The starting design was an 85-residue helical minibinder set against an SbsA Ig-like domain-containing protein from Reichenbachiella.

Target sequence: MMKMWNVFWVLVVLTSCGDPNEDCCNELKKVTLGEPFSITQGETIDVDSSIIEITFTQLINDSLCPEDVECVTQGTLTIKIDINGTEKTLSIGDNQIPQVDYKNYVIELQQLVYPTKQSQKDNGNSTYAVQMLITRT

Starting binder: NDDDEDREYRRLVREVERIIREVERALRRVRNREKRRKVSRLLRYYKRRFYRVKRYRSREYREAVIYAFRRIYRFLRRLLEILLA

Predicted structure:
């Protein structure tokens, strides 16, 4: 177990992190409590002056009206996040409550940042980004 | 249970402090200035995060602290492997 994993891990690290500018070897982006921030799927952010780390782990559903289309309904956006190892689901749109609690914090999904246009959403390789807010209760 | 978490907490503190020292030792051998500067900055960031997280001593936060220590350890071990490669 350990010997096989170490070999593969080292090879991946050398390939991905041999150059100091590779993404896998960077400090976490820091954000401030009470200030809206953007987070991309797969990104982990460090909420400064707190214990909180948030990862945008998964897009669940996006039926939000694209900005370049006229729709009869707003639609919904649903994502999964990880907060310090705890999974939470956040949704915005029609009949959604866009907040979840974690200990003495409230985390809000505010809006879709990308993709917002129909053609961008139709591209199956689009990497989602959202705007969120975290406050202390 | 609480005793298991307390033992894991203490174990992780020791392991993170140990790996920090190993990274510091390995870093002193690095001759490439750009690599040394990059790794020093990353080490400083994760050391600061370790001590910030360590200040959360309540049982309410114990699982979150253990989770954070494991992540910090994994990252610092990756740094060490890069330095020793």
């Amino acid at each position: 177990m350990m010997k096989m994993w170490n070999v593969f891990w080292v090879l991946v690290v050398l390939t991905s992190c041999g150059d100091p500018n590779e993404d896998c070897c960077n400090e976490l982006k820091k954000v401030t409590l009470g200030e809206p921030f953007s987070i991309t799927q797969g990104e982990t952010i460090d909420v400064d002056s707190s214990i909180i780390e948030i990862t945008f782990t998964q897009l669940i559903n996006d039926s939000l009206c694209p900005e370049d289309v006229e729709c009869v309904t707003q639609g919904t956006l649903t994502i999964k996040i990880d907060i310090n190892g705890t999974e939470k689901t956040l949704s915005i749109g029609d009949n959604q409550i866009p907040q979840v609690d974690y200990k003495n914090y409230v985390i809000e999904l505010q809006q879709l940042v990308y993709p917002t246009k129909q053609s961008q959403k139709d591209n199956g390789n689009s990497t989602y980004a959202v705007q969120m807010l975290i406050t202390r209760t | 249970n609480d005793d298991d978490e307390d033992r894991e907490y203490r174990r992780l503190v020791r392991e993170v402090e140990r790996i920090i020292r190993e990274v510091e030792r390995a870093l002193r051998r690095v001759r490439n200035r750009e690599k040394r500067r990059k790794v020093s900055r990353l080490l400083r960031y994760y050391k600061r995060r370790f001590y910030r997280v360590k200040r959360y001593r309540s049982r309410e936060y114990r699982e979150a602290v253990i989770y954070a220590f494991r992540r910090i350890y994994r990252f610092l071990r990756r740094l060490l492997e890069i330095l020793l490669a």

The binder's second helix ran along the target's Cys25 to Leu28 loop and offered arginines to its acidic Glu27, Asp46, Asp48 and Glu53. The connecting loop and third helix lay against target Ile51, Asn84 and Lys103. All structures and binding outcomes here were computed, not measured. Each candidate was made by editing the best binder so far, the reference, and was compared with it.

The first candidate had phenylalanine in place of Ala64, a third-helix residue resting against target Asn84. This was predicted to impair binding greatly. No reliable pose emerged, perhaps because the site could not accommodate a bulky, nonpolar ring.

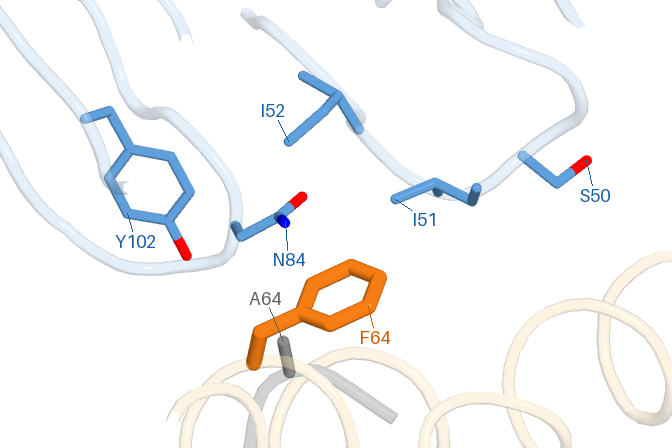
Phenylalanine in place of Ala64 near target Ile51, Asn84 and Tyr102, with the old side chain gray, the new one orange and target residues blue. Only one of the repeated predictions is pictured each time, with dashes for its possible hydrogen bonds; some don't hold up in repeat predictions, and the text doesn't count them.

Next came leucine in place of Tyr56, valine in place of Tyr61 and methionine in place of Arg78. Both tyrosines had lain against target Ile51, while the arginine grazed target Cys24. Together the edits were predicted to impair binding severely. The pose became uncertain, and no single edit could be blamed.

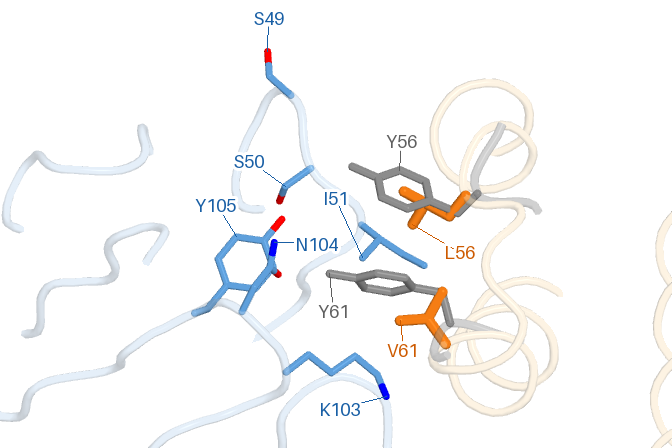
Leucine at 56 and valine at 61, overlaid on the reference pose near target Ser50, Ile51 and Lys103.

Phenylalanine in place of Arg71 replaced a third-helix residue that formed a salt bridge with target Glu53. Predicted binding was greatly impaired, and the binder could not be placed with confidence. An uncharged ring was probably a poor partner for the carboxylate.

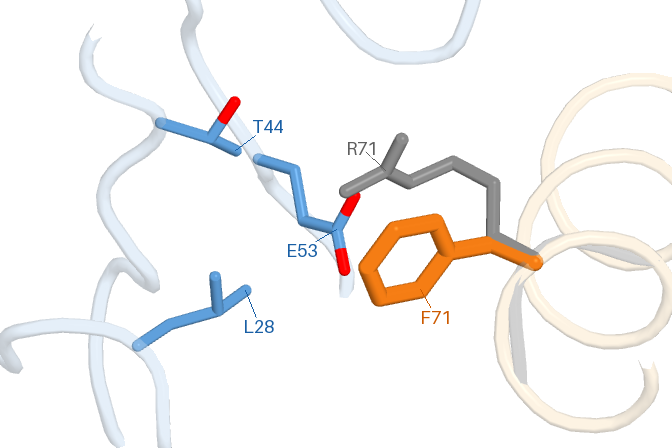
Phenylalanine at 71, overlaid on the reference pose near target Thr44 and Glu53.

Leucine in place of Arg78 changed a third-helix residue that only brushed target Cys24. The edit was predicted to impair binding sharply. Leucine lightly touched target Cys17 instead, and such faint contacts did not explain the loss.

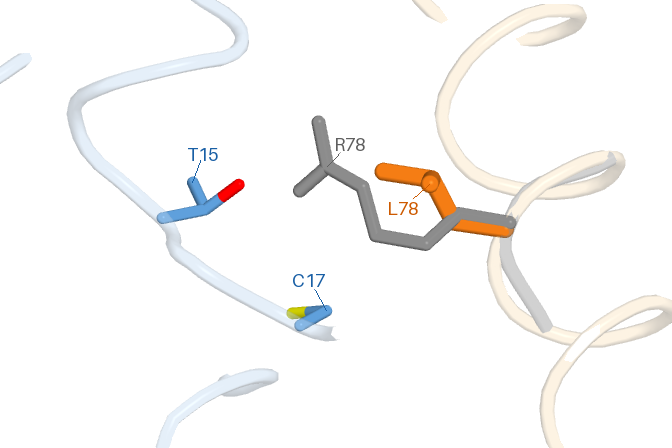
Leucine in place of Arg78 near target Thr15 and Cys17, with the old binder overlaid on the new pose.

Another candidate combined tyrosine in place of Leu42, phenylalanine in place of Arg74 and proline in place of Arg78. Leu42 had nestled against target Cys25, Asn26 and Glu27, whereas the arginines made little or no contact. The prediction was for greatly impaired binding, with no dependable pose. Crowding at 42 and a helix disrupted by proline were both possible causes.

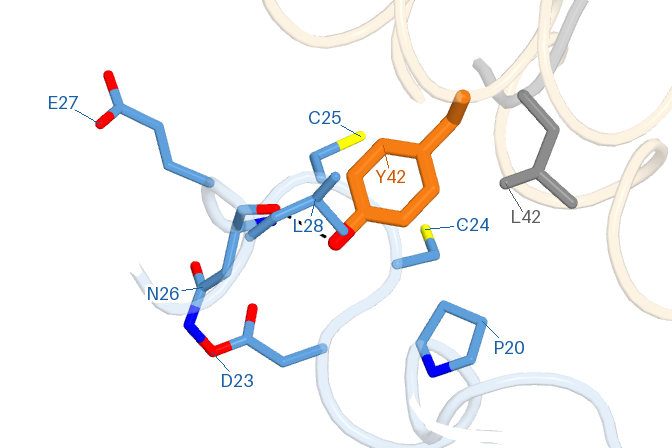
Tyrosine in place of Leu42 beside target Cys25, Asn26 and Glu27.

Phenylalanine in place of Leu42 altered that same second-helix contact on its own. It too was predicted to impair binding severely and gave no trustworthy pose. The target loop apparently left too little room for an aromatic ring.

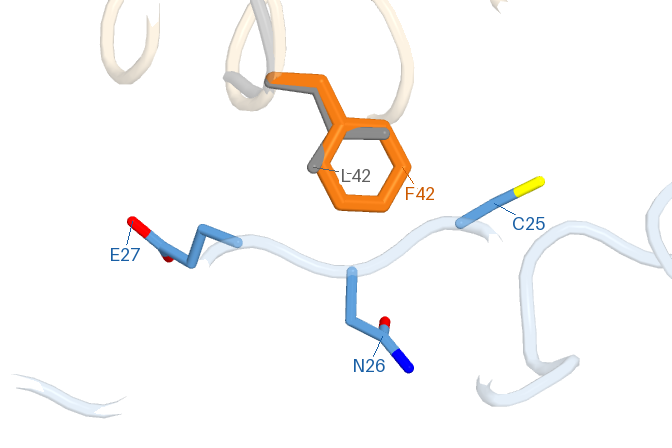
Phenylalanine at 42, overlaid on the reference pose beside target Cys25, Asn26 and Glu27.

Glutamine in place of Phe75 removed a third-helix ring that leaned on target Cys25. This was predicted to improve binding, and the candidate became the reference. Glutamine made no lasting contact, so the benefit may have come from removing an awkward hydrophobic group.

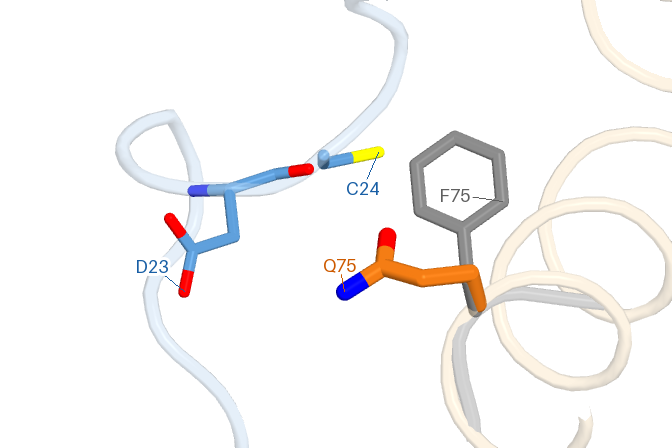
Glutamine in place of Phe75 near target Asp23 and Cys24, with the old binder overlaid on the new pose.

Lysine in place of Arg52 kept the charge of a second-helix residue that bridged target Asp46 and Asp48, touched Ser49 and hydrogen-bonded to the Ser50 backbone. The edit was predicted to impair binding. Lysine held Asp46 and Ser50 but lost Asp48 and Ser49, although binder Arg78 gained a salt bridge to target Glu22. Arginine's broad guanidinium group probably spanned the aspartates better than a single amine.

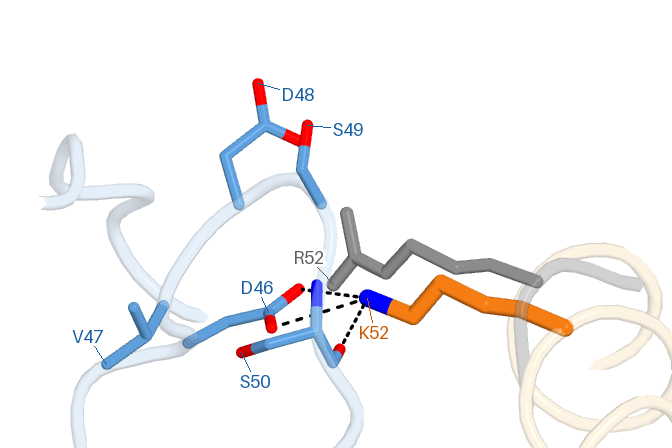
Lysine in place of Arg52 near target Asp46, Asp48 and Ser50.

Arginine in place of Glu34, which had no steady contact, came with glycine in place of Leu42 and phenylalanine in place of Tyr61. Leu42 had touched the target's Cys25 loop, and Tyr61 had hydrogen-bonded to target Asn104. Predicted binding was essentially unchanged, so the reference stood. Glycine only skimmed Cys25, while phenylalanine lost the hydrogen bond but stayed against target Ile51 and Lys103. Both the leucine and the hydroxyl seemed dispensable in this combination.

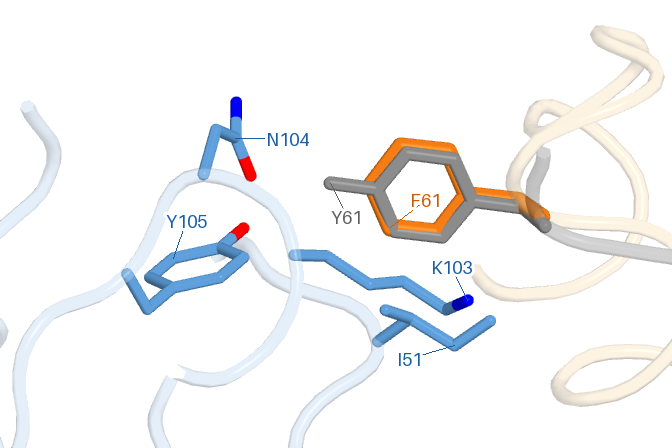
Phenylalanine in place of Tyr61 among target Ile51, Lys103 and Asn104.

The next candidate carried alanine in place of Leu42, glutamate in place of Ala64 and glycine in place of Glu81. The old residues had touched, respectively, the target's Cys25 loop, its Asn84 and nothing consistently. The set was predicted to impair binding. Glu64 reached target Ile51 and paired with Lys103, but the pose shifted, and binder Arg49 and Tyr56 lost hydrogen bonds to the Ile51 backbone. Which edit was responsible remained unclear.

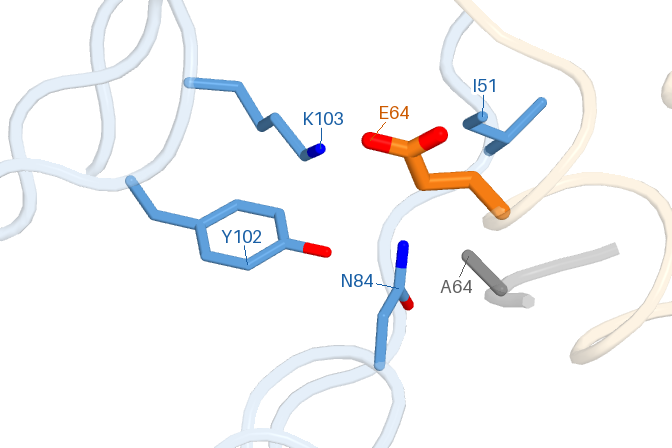
Glutamate in place of Ala64 near target Ile51, Asn84 and Lys103.

Valine in place of Arg41 and methionine in place of Arg49 were joined by glutamate in place of Arg77. Arg41 had paired with target Glu27 and Arg49 with target Asp46 and Glu53, while Arg77 had no regular partner. Binding was predicted to be greatly impaired, and the pose was unresolved. Stripping positive charge from opposite an acidic surface was a plausible cause.

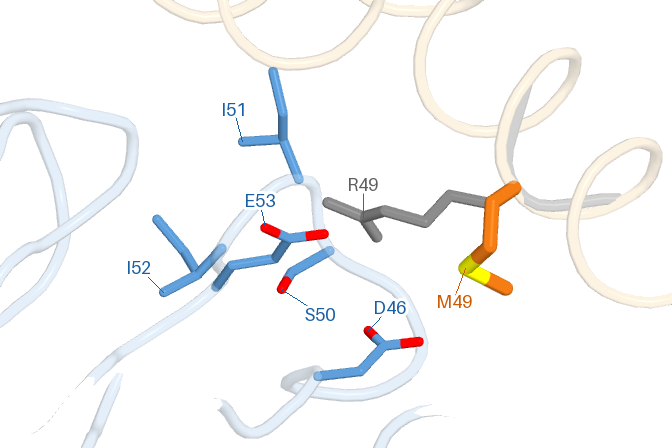
Methionine at 49, overlaid on the reference pose near target Asp46 and Glu53.

Then came lysine in place of Arg41, tryptophan in place of Tyr56 and glutamate in place of Tyr67. These positions had contacted target Glu27, Ser50 and Ile51, and Asn84 and Gly85, respectively. The combination was predicted to impair binding severely. Without a credible pose, the effects could not be separated.

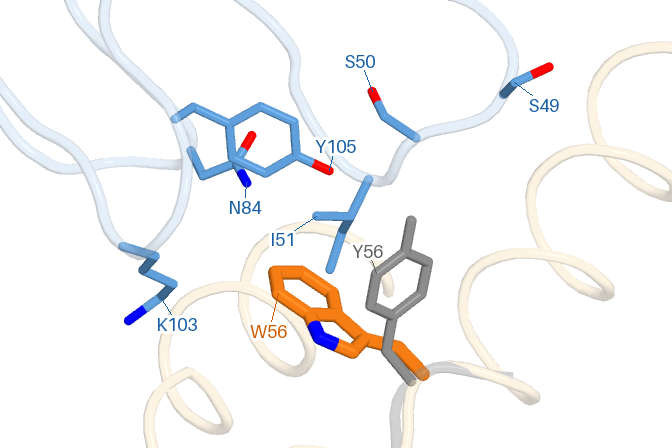
Tryptophan at 56, overlaid on the reference pose near target Ser50 and Ile51.

Aspartate in place of Ala64 revisited the small residue beside target Asn84. It was predicted to improve binding and joined Gln75 in the reference. Asp64 formed a salt bridge with target Lys103, hydrogen-bonded to Asn84 and Tyr102, and touched Ile51. Its short side chain seemed to position the charge well. Glutamate had reached Lys103 without those hydrogen bonds, though its accompanying edits clouded the comparison.

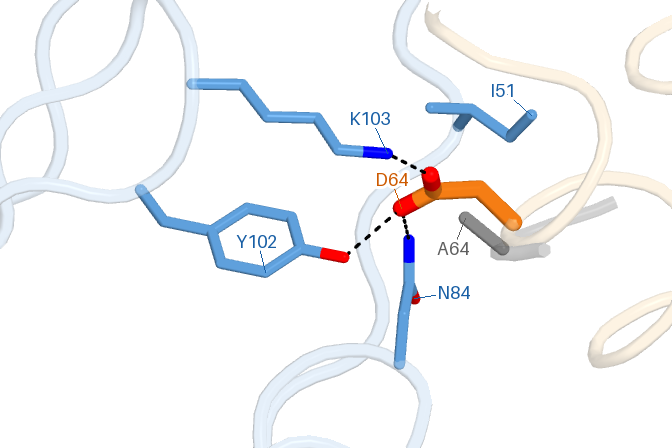
Aspartate in place of Ala64 among target Ile51, Asn84, Tyr102 and Lys103.

Histidine in place of Arg41 changed a second-helix residue that now rested against target Glu27. The prediction showed no real change in binding, and the edit was not kept. Histidine hydrogen-bonded to Glu27, suggesting that another polar partner could serve there.

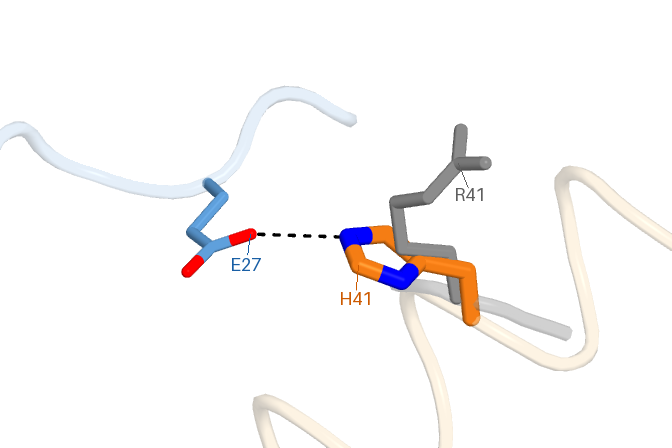
Histidine in place of Arg41 beside target Glu27.

Glutamine in place of Arg49 neutralized a second-helix residue that formed a salt bridge with target Glu53. This was predicted to impair binding. Glutamine only grazed target Asp46, and binder Tyr45 and Tyr46 lost hydrogen bonds to target Asp46 and Asn26. Arginine's charge and reach probably steadied this stretch of helix.

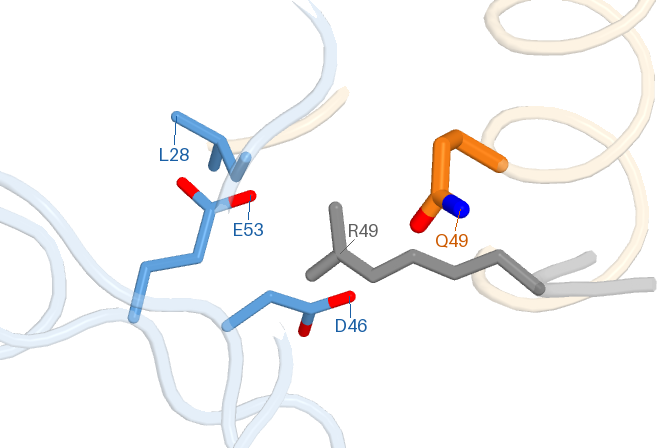
Glutamine in place of Arg49 near target Asp46 and Glu53.

A further candidate had glutamine in place of Arg57, phenylalanine in place of Tyr61 and alanine in place of Leu79. Arg57, in the loop, had no stable contact; Tyr61 hydrogen-bonded to target Asn104, and Leu79 touched target Cys25. The set was predicted to improve binding, and all its edits entered the reference. Phe61 stayed against target Ile51, Lys103 and Tyr105, while binder Ile82 took over the contact with Cys25. Less bulk near Cys25 may have helped, but no edit could be credited alone.

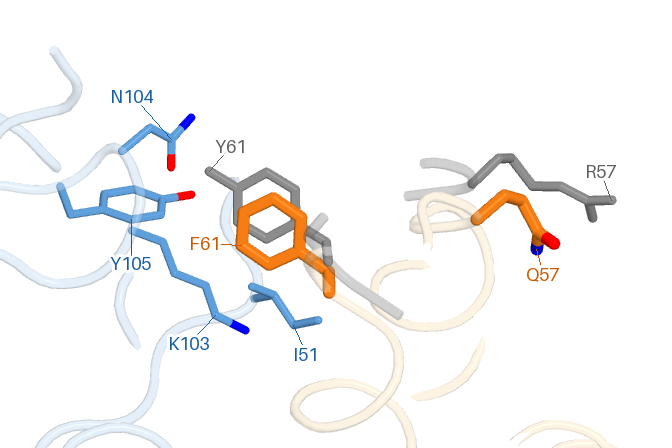
Phenylalanine at 61 and glutamine at 57, with target Ile51, Lys103 and Tyr105.

Glutamate in place of Tyr56 replaced the loop ring lying on target Ser50 and Ile51. Predicted binding stayed about the same, and the reference was retained. Glutamate still touched Ile51, so the ring appeared unnecessary in this background.

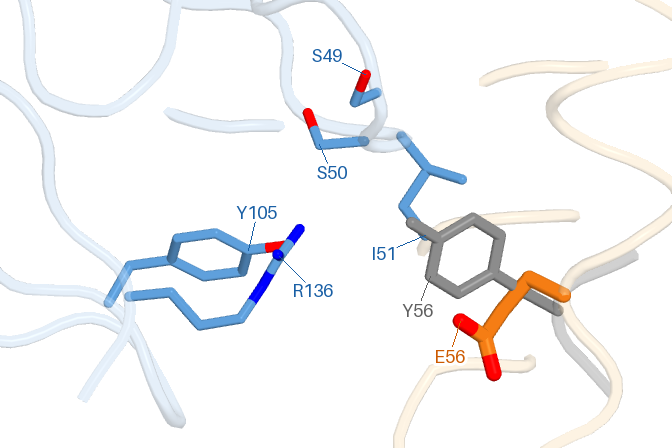
Glutamate in place of Tyr56 near target Ser50 and Ile51.

Valine in place of Arg41, lysine in place of Arg52 and valine in place of Tyr67 came together. The old residues had engaged target Glu27, Asp46 and Asp48, and Asn84 and Gly85, respectively. The candidate was predicted to impair binding greatly. Val41 scarcely reached Glu27, Lys52 again missed Asp48, and Val67 lost Gly85. The valines may have compounded the cost already seen with lysine alone.

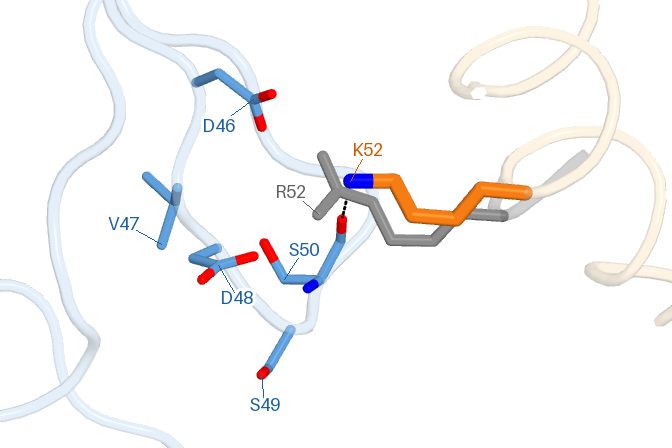
Lysine in place of Arg52 beside target Asp46, Asp48 and Ser50.

The best design overall carried Gln57, Phe61, Asp64, Gln75 and Ala79. It was predicted to bind far better than the start, with a confidently modelled interface.

Final binder: NDDDEDREYRRLVREVERIIREVERALRRVRNREKRRKVSRLLRYYKRRFYRVKRYQSREFREDVIYAFRRIYRQLRRALEILLA

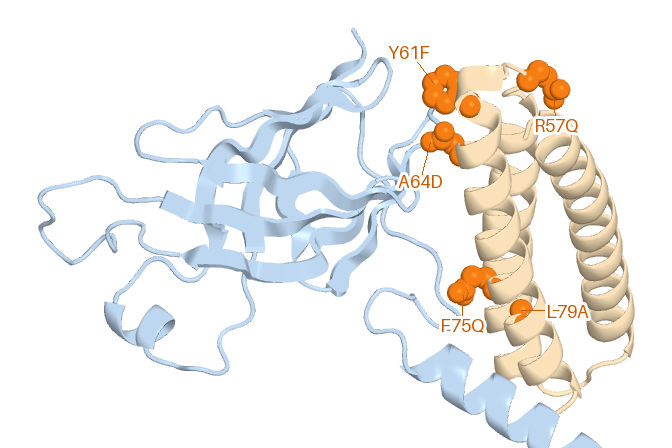
The final complex, with the target pale blue, the binder pale orange and side chains that differ from the start shown as orange spheres.

Against this target, the predictions favored arginines at binder positions 49, 52 and 71, facing the acidic patch of target Asp46, Asp48 and Glu53. They also favored a short acid at 64, where it could meet target Lys103, Asn84 and Tyr102. An aromatic ring at 61 stayed against target Ile51 in every reference and did not need a hydroxyl. Near target Cys25, glutamine was preferred to phenylalanine at 75, while binder positions 41 and 56 tolerated histidine and glutamate. The edits to avoid were aromatic rings at 42, 64 or 71, glutamine at 49, lysine at 52 and, for reasons the contacts left open, leucine at 78.